Side-chain edits in a nanobody against a Citrobacter DUF1883 protein

The target is a DUF1883 domain-containing protein from Citrobacter: MSHIHSREHMDDGNVVTVQCSHQINVLLMDDSNYSSYKRGGRCTYYGGFYERFPANIAVPHSGFWNVVLALPAGHRANIRYSINVI

The starting binder is a nanobody, numbered sequentially along its chain: QVQLQESGGGLVQAGGSLRLSCAASGRTSGINAMGWFRQAPGKEREFVAAIILPNGLTYDADSVKGRFAISRDNAKNTVYLQMNSLKPEDTAVYYCAAEYVDPLGGGYEMQQYWGQGTQVTVSS

Predicted complex (target, then binder):
């Protein structure tokens, strides 16, 4: 499955804000859940499927977080996006 | 908890058409999207097409664009792949997949489900 991925450290109280040209899953997950996601296994996340942008996801606690932008079918051609932590 | 059953595969001559079906059963109300992947011998599984069930938005791979079309029934628990202008390179096992999403605490839990696959063979 193909997806857009960015990993960075974030603090409690930060917000991940995403702009995207397509309706898409915008998922925020910790490292262990991202590993499960990549294997196609059961995983937990914050966010979900967004029809309108910006998409805003509150960071649950400090640590490294993975932002995933994924069409449910895993193709990313012609997707324009930005990911910011504020 | 979700079972997927593909049907409609078979042998067809190049230029021909087939229609694949995938019926979902079990706890289907949490299925957020369904799609088709394919795998030829010795190759990695590749995306073919997908549909977002709540809004009907569809996606297809460049290699099949204009030839294949995904659609769904009114109950949103069966999806179809119409395959036209088939080529020998379309020969593969075609797998149905579903993305299941369930609320969990302040977030969500996702799980993928796969069918057993149906063989499509396109002869020259």
């Amino acid at each position: 499955m193909s997806h857009i991925h960015s990993r960075e450290h974030m603090d409690d109280g930060n917000v991940v804000t995403v702009q995207c040209s397509h309706q898409i899953n915008v998922l925020l997950m910790d490292d262990s859940n991202y590993s499960s996601y990549k294997r196609g296994g059961r995983c937990t996340y914050y966010g979900g499927f967004y029809e309108r942008f910006p998409a805003n996801i509150a960071v649950p606690h400090s640590g490294f977080w993975n932002v995933v932008l994924a069409l449910p079918a895993g193709h990313r051609a012609n997707i324009r996006y930005s990911i910011n932590v504020i | 908890q979700v079972q997927l059953q593909e049907s409609g595969g078979g042998l067809v001559q190049a230029g021909g058409s087939l229609r694949l079906s995938c019926a979902a059963s079990g706890r289907t109300s949490g299925i957020n999207a369904m799609g088709w992947f394919r795998q030829a011998p010795g190759k990695e599984r590749e995306f073919v097409a997908a549909i977002i069930l709540p809004n009907g938005l569809t996606y297809d791979a460049d290699s099949v664009k204009g030839r294949f079309a995904i659609s769904r029934d009114n109950a949103k628990n069966t999806v179809y792949l119409q395959m036209n202008s088939l080529k020998p390179e379309d020969t593969a096992v075609y797998y149905c997949a579903a993305e299941y999403v369930d609320p969990l605490g302040g977030g969500y839990e996702m799980q993928q489900y796969w069918g057993q696959g149906t063989q499509v063979t396109v002869s020259s």

All structures shown here, and all gains, losses and neutral effects, are computed estimates rather than measurements.

Variant 1. Our model estimates that I52V boosts binding over the starting design. Binder residue 52, in CDR2, rests against target Phe49 and Pro72, and valine keeps both contacts with one carbon fewer. In CDR3, binder Glu109 also gains a salt bridge to target Arg42. The smaller side chain may let the binder settle more comfortably, although the local contacts do not show why. This variant becomes the template, the best design so far, on which further edits are made.

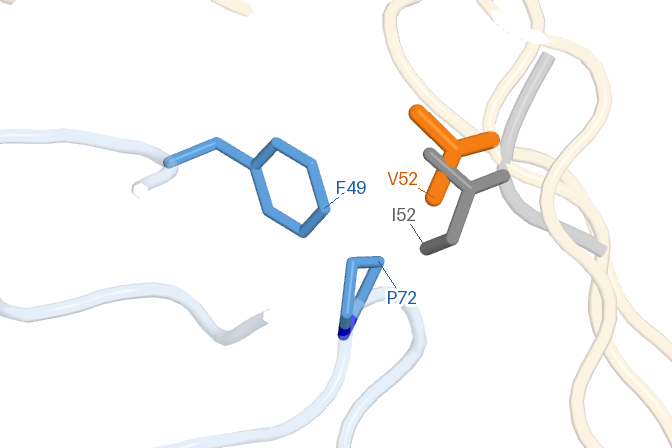
I52V beside target Phe49 and Pro72, with the old side chain in gray, the new one in orange and target residues in blue. Each close-up shows one of several predicted models, with close polar atoms joined by dashes; a bond that most other predictions lack is treated as absent in the text.

Variant 2. Within the binder, the A50V/V52T/E99Y/Q111A change is predicted to decrease affinity greatly. No reliable placement on the target emerges. In the template, binder Val52 offers a nonpolar surface to target Phe49 and Pro72, Glu99 hydrogen bonds to target Asn25, and Gln111 to the backbone of target Arg42. The edits alter all these groups and enlarge Ala50 near target Pro72 and Ala73, so none can be singled out.

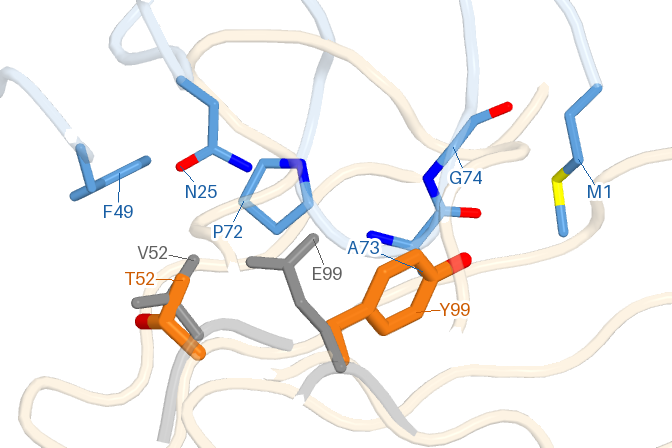
E99Y and V52T, overlaid on the template's pose, with target Asn25, Phe49, Pro72 and Ala73.

Variant 3. In the modeled complex, the Y100D/G107K/Q111E/Q112I variant binds about as favorably as the template. In CDR3, Glu111 pairs with the positive charge of target Arg42, and Lys107 reaches target Tyr46. However, binder Glu109 loses its own bridge to Arg42, and Met110 loses touch with target Tyr37. Positions 100 and 112 make little or no contact. The gains and losses may cancel, and the template stays.

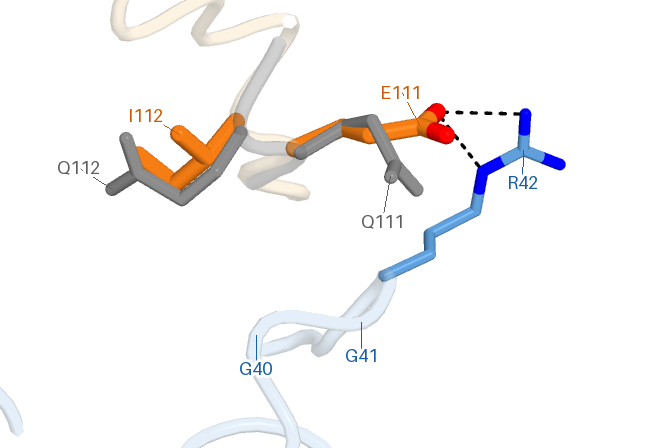
Q111E and Q112I with target Gly40, Gly41 and Arg42.

Variant 4. V52I/L53V/D102R/G107A, compared with the template, is predicted to roughly preserve affinity. The restored Ile52 meets target Phe49 and Pro72 as before, and the methyl group of Ala107 touches target Tyr46. Binder residues 53 and 102 have no lasting target contact in either form. Binder Glu99 loses its hydrogen bond to target Asn25 and Glu109 its contact with target Thr44, suggesting that neither is indispensable. The edits are not kept.

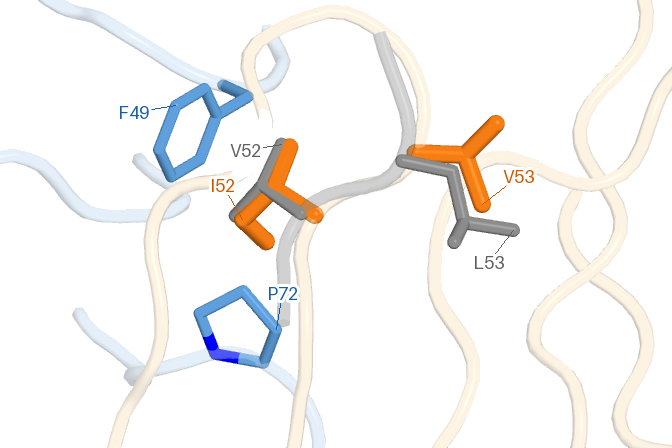
V52I and L53V with target Phe49 and Pro72.

Variant 5. With Y59M/E99L on the binder, computed affinity falls relative to the template. Methionine at CDR2 position 59 still lies against target Leu71 and Pro72, but lacks the hydroxyl that bonded to the backbone of target Gln23. Leucine at 99 cannot hydrogen bond to target Asn25 and makes no lasting contact. The salt bridge from binder Glu109 to target Arg42 also goes. These polar losses plausibly outweigh new contacts from binder Met110 and Gln112 to target Cys43 and Gly40, respectively.

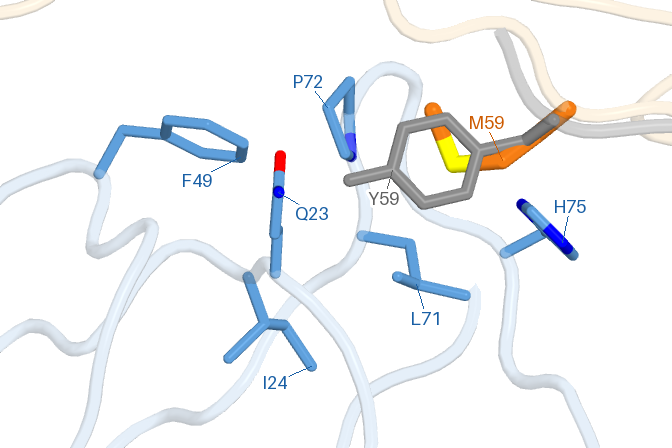
Y59M with target Gln23, Leu71, Pro72 and His75.

Variant 6. What is modeled next is V52M/L57H/E99H/G107I, and it appears to impair binding severely. The model cannot place this binder with confidence. The edits lengthen the side chain facing target Phe49 and Pro72, put a polar ring beside target Gln23, remove the carboxylate that bonded to target Asn25, and add bulk near target Tyr45 and Tyr46. Crowding is possible, but no contacts are available to confirm it.

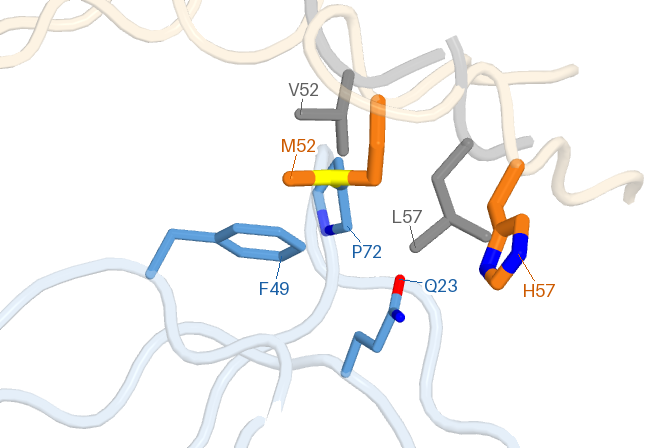
V52M and L57H with target Gln23, Phe49 and Pro72.

Variant 7. Our model estimates that Y108N/E109Y/M110Y/Q111Y sharply diminishes binding. Again the binding geometry is uncertain. In the template this CDR3 stretch runs along a target strand, with backbone hydrogen bonds from binder residue 108 to target Tyr45 and from 110 to target Cys43, while Glu109 and Gln111 engage target Arg42. Three consecutive tyrosines and the loss of a negative charge may be more than this pairing can accommodate.

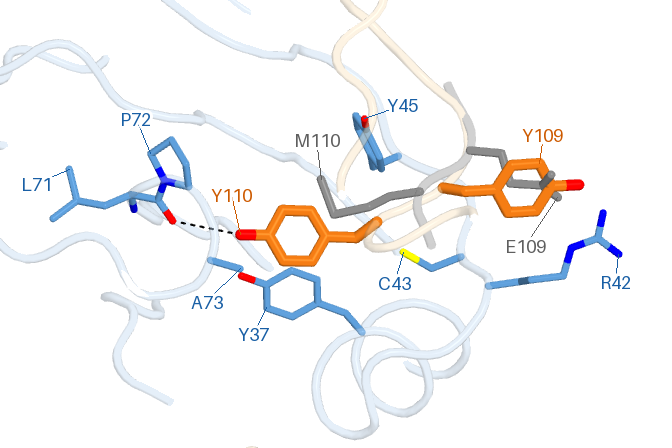
M110Y and E109Y with target Tyr37, Arg42, Cys43 and Tyr45.

Variant 8. The L57I/Y59V/L104I/Y108A change is expected to decrease the binder's affinity. Ile57 retains the contact with target Gln23, and Ile104 sits more firmly against target Thr44. Val59, however, reaches only target Leu71, giving up Pro72 and the hydrogen bond to the Gln23 backbone. Ala108 keeps its backbone bond and contact with target Tyr45, but offers much less surface. Shrinking the two binder tyrosines is a likely cost, though their shares cannot be separated.

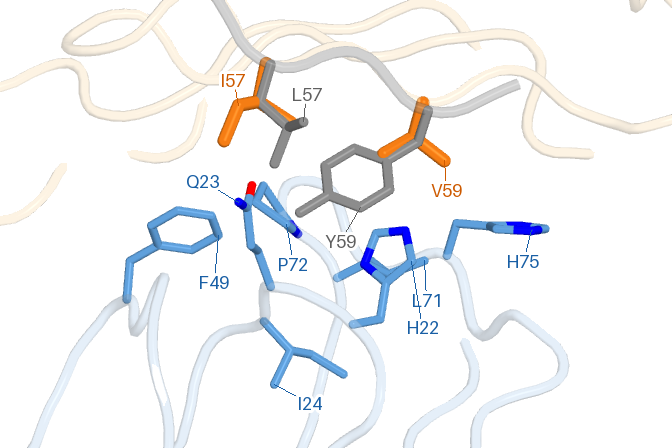
Y59V and L57I with target Gln23, Phe49, Leu71 and Pro72.

Variant 9. In the computed complex, the Y108L variant binds far less favorably than the template. Leucine keeps both the backbone hydrogen bond and the contact with target Tyr45. Elsewhere, the backbone of binder Gly106 gains a hydrogen bond to target Tyr46, and framework Phe47 loses contact with target His75. These small shifts do not explain so large a drop. The aromatic ring may matter in this version of the loop, and Tyr108 stays.

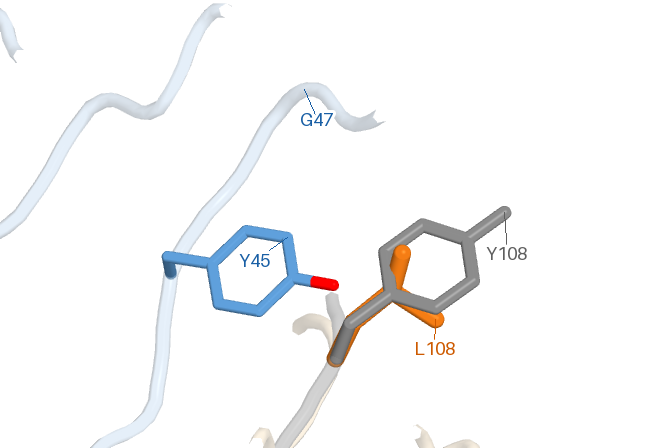
Y108L with target Tyr45 and Gly47.

Variant 10. P54R is predicted to leave affinity close to that of the template. Binder residue 54 lies in CDR2 but has no lasting contact with the target as either proline or arginine. That probably explains why so great a change in size and charge is tolerated, and also why it brings no benefit. Pro54 is retained.

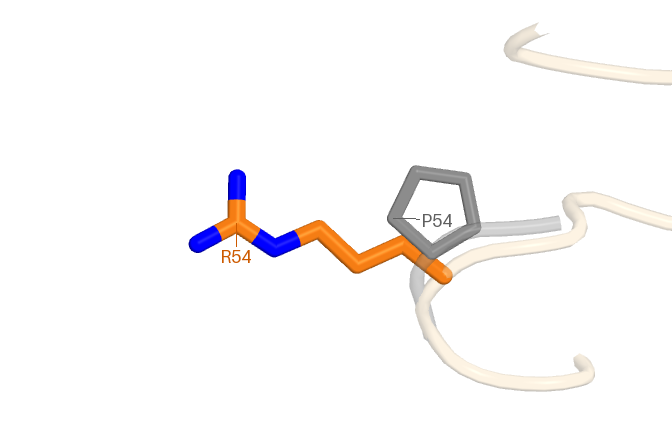
P54R, with no target residue near enough to be drawn.

Variant 11. For A50P, modeled affinity is lower than the template's. Ala50, in CDR2, only grazes target Pro72 and Ala73, whereas proline makes a definite contact with Pro72. Yet binder Tyr59 loses its hydrogen bond to the backbone of target Gln23, and Glu99 its bond to target Asn25. Proline restricts the backbone and has no amide hydrogen, so it may distort the surface that positions these residues.

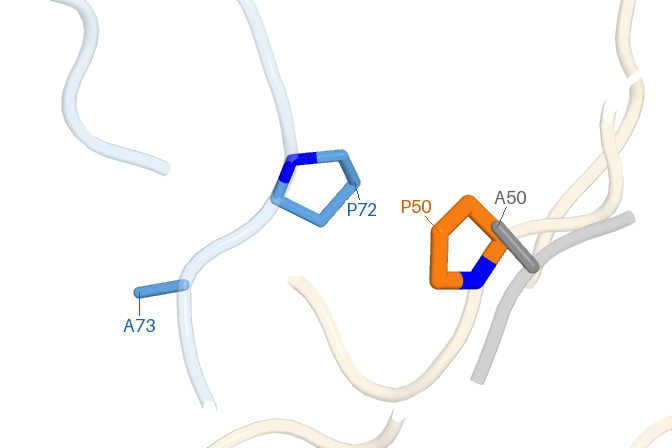
A50P with target Pro72 and Ala73.

Variant 12. When G35E/Y59F/G107L/E109T is modeled, it appears to weaken binding greatly. No dependable arrangement of the two proteins is found. Glu35 introduces a charge in CDR1 where glycine just brushed the nonpolar target Ala73, and Leu107 adds bulk near target Tyr45 and Tyr46. Phe59 lacks the hydroxyl that bonded to target Gln23, and Thr109 lacks the charge that paired with target Arg42. Any of these could contribute.

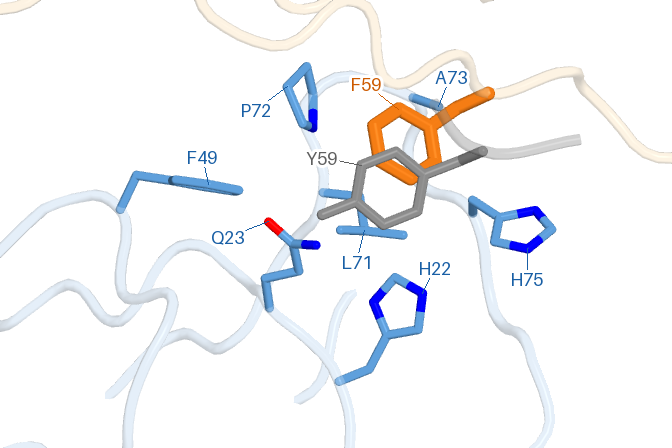
Y59F with target Gln23, Leu71, Pro72 and His75.

Variant 13. Our model estimates that L57W/G106V/M110Y/Q112F diminishes binding by a wide margin. Nevertheless, the larger side chains find partners. Tyr110 keeps methionine's interactions and extends to target Leu27 and Cys43, Val106 meets target Tyr46, Phe112 reaches target Met1 and Ala73, and Trp57 stays against target Gln23. Only the contact between binder Glu109 and target Thr44 is lost. The contacts do not account for the result, and they show that touching more of the target need not mean a better fit.

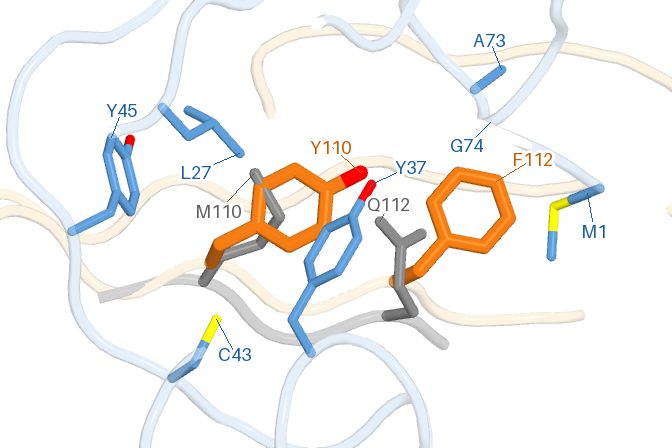
M110Y and Q112F with target Met1, Leu27, Tyr37, Cys43, Tyr45 and Ala73.

Variant 14. Within the binder, the L104Y/G106P change is predicted to increase affinity. In CDR3, Leu104 and Gly106 only skimmed the target strand, whereas Tyr104 now lies against target Thr44 and Pro106 against target Tyr46. Both rings supply contact surface, and proline may also stiffen the loop in a useful shape. The benefit belongs to the pair, and both edits enter the template.

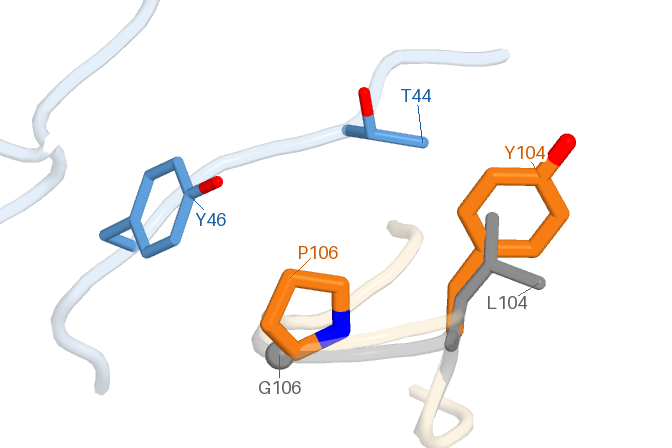
L104Y and G106P with target Thr44 and Tyr46.

Variant 15. In the modeled complex, the D102R/G107R/Y108L/Q111E variant binds more favorably than the template. Arg107 lies along target Thr44, Tyr45 and Tyr46 and hydrogen bonds to Thr44 and Tyr46, a role suited to its long chain and polar tip. Glu111 forms a salt bridge with target Arg42, Leu108 keeps its hold on target Tyr45, and Arg102 makes no lasting contact. Binder Tyr59 shifts its hydrogen bond from the backbone of target Gln23 to that of Pro72 and touches Gly74, while binder Pro106 leaves Tyr46.

Y108L was very costly alone, so its effect seems to depend on the surrounding loop. Arg107 is a plausible source of the gain, but it is never tested singly. All four edits are carried forward.

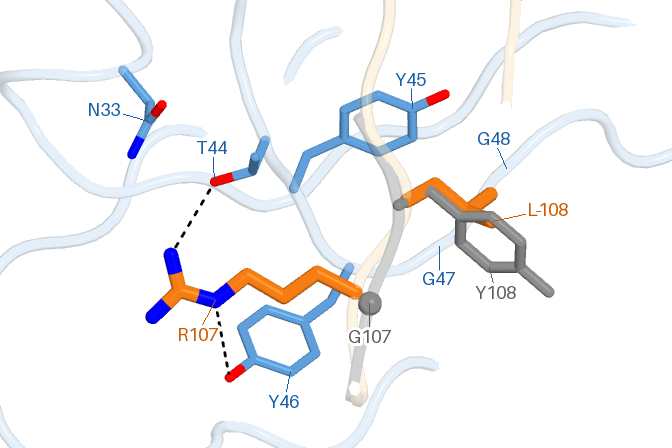
Y108L and G107R with target Thr44, Tyr45, Tyr46 and Gly47.

Variant 16. L108V, compared with the template, is predicted to reduce affinity greatly. Valine preserves the backbone bond and contact with target Tyr45, but changes appear far away. Binder Tyr59 returns its hydrogen bond from target Pro72 to Gln23 and leaves Gly74, binder Phe47 replaces Ala50 against target Ala73, and binder Asn55 bonds to target Glu51. The shorter side chain, branched close to the backbone, may change how the whole binder sits. Leu108 stays.

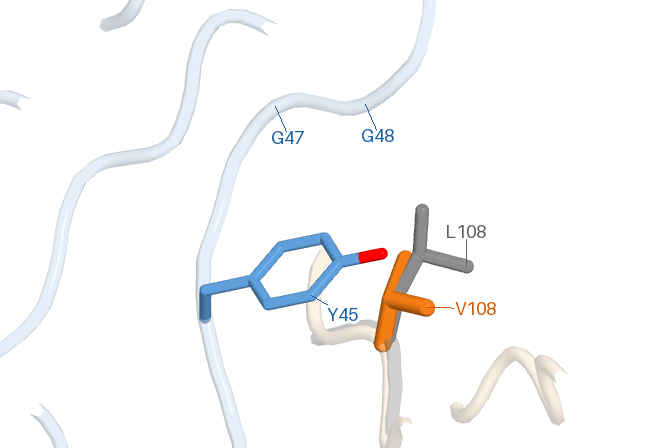
L108V with target Tyr45, Gly47 and Gly48.

Variant 17. With V101L/Y104K on the binder, computed affinity drops far below the template's. Residue 101 only brushes target Tyr45 in either form, but Lys104 loses the contact that tyrosine made with target Thr44. Binder Arg102 now lies near target Arg42, where like charges would repel. Binder Ala33 and Tyr59 lose interactions with target Pro72, and binder Phe47 moves from target Gly74 to Ala73. Lost ring contact and unfavorable charge may both contribute, despite a new hydrogen bond from binder Asn55 to target Glu51.

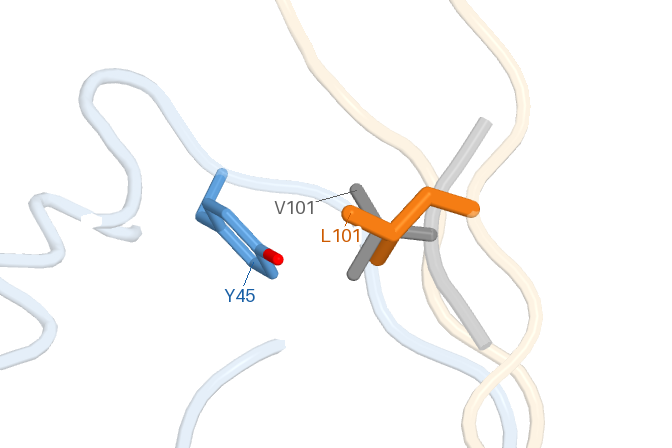
V101L with target Tyr45.

Variant 18. What is modeled here is A33M/G35S/R107N/M110Y, and it appears to impair binding severely. The binder's position on the target cannot be assigned reliably. The CDR1 edits enlarge small residues facing target Pro72 and Ala73, and Asn107 lacks arginine's reach along target Thr44 to Tyr46. Tyr110 replaces a flexible methionine against target Tyr37 and Tyr45. Every variant containing M110Y fares very poorly in the predictions, though always alongside other edits.

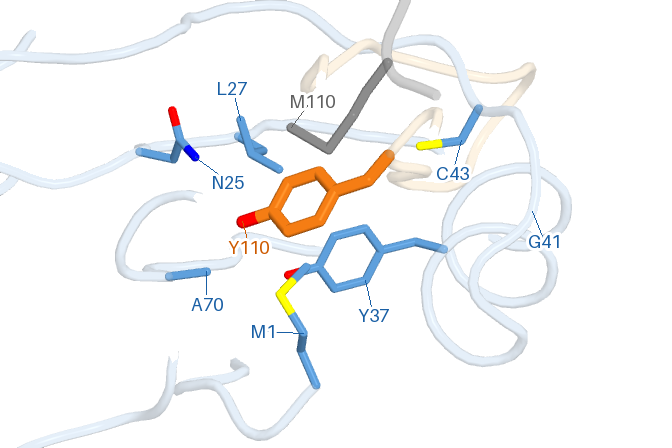
M110Y, overlaid on the template's pose, with target Asn25, Leu27, Tyr37 and Cys43.

The best design overall is variant 15, which carries I52V/D102R/L104Y/G106P/G107R/Y108L/Q111E. It has a confidently modeled interface and is predicted to bind far better than the starting design.

Its sequence is: QVQLQESGGGLVQAGGSLRLSCAASGRTSGINAMGWFRQAPGKEREFVAAIVLPNGLTYDADSVKGRFAISRDNAKNTVYLQMNSLKPEDTAVYYCAAEYVRPYGPRLEMEQYWGQGTQVTVSS

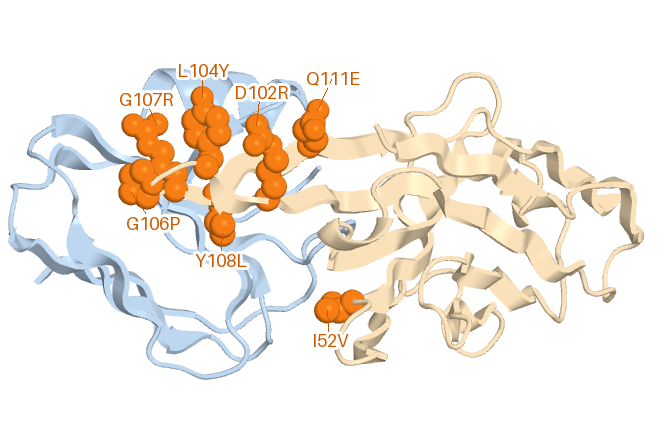
The whole final complex, with the target in pale blue, the binder in pale orange and side chains that differ from the start as orange spheres.

The predictions favor a binder that holds two regions of this target. The first is the strand from Cys43 to Tyr46, together with the adjoining Arg42. Here binder residues 108 and 110 supply backbone hydrogen bonds, and Met110 rests against target Tyr37 and Tyr45. The favored side chains include an aromatic ring at 104 against Thr44, introduced with proline at 106, a long hydrogen bond donor at 107, and glutamates at 109 and 111 beside Arg42. Position 108 depends on context: tyrosine is preferred to leucine in the earlier loop, and leucine to valine in the final one.

The second region is the target loop from Leu71 to His75, with nearby Phe49, Gln23 and Asn25. The predictions favor compact nonpolar residues at binder positions 33, 50 and 52, with framework Phe37 and Phe47 against the loop. Binder Tyr59 provides both a ring and a hydroxyl for the target backbone, Glu99 bonds to Asn25, and Asn55 and Leu57 meet Gln23.

The predictions argue against proline at binder position 50 and valine at 108. With less certainty, because the edits came in groups, they also disfavor replacing Tyr59, Glu99, Tyr104 or Met110, bringing positive charge near target Arg42, and enlarging several interface side chains merely to add contact.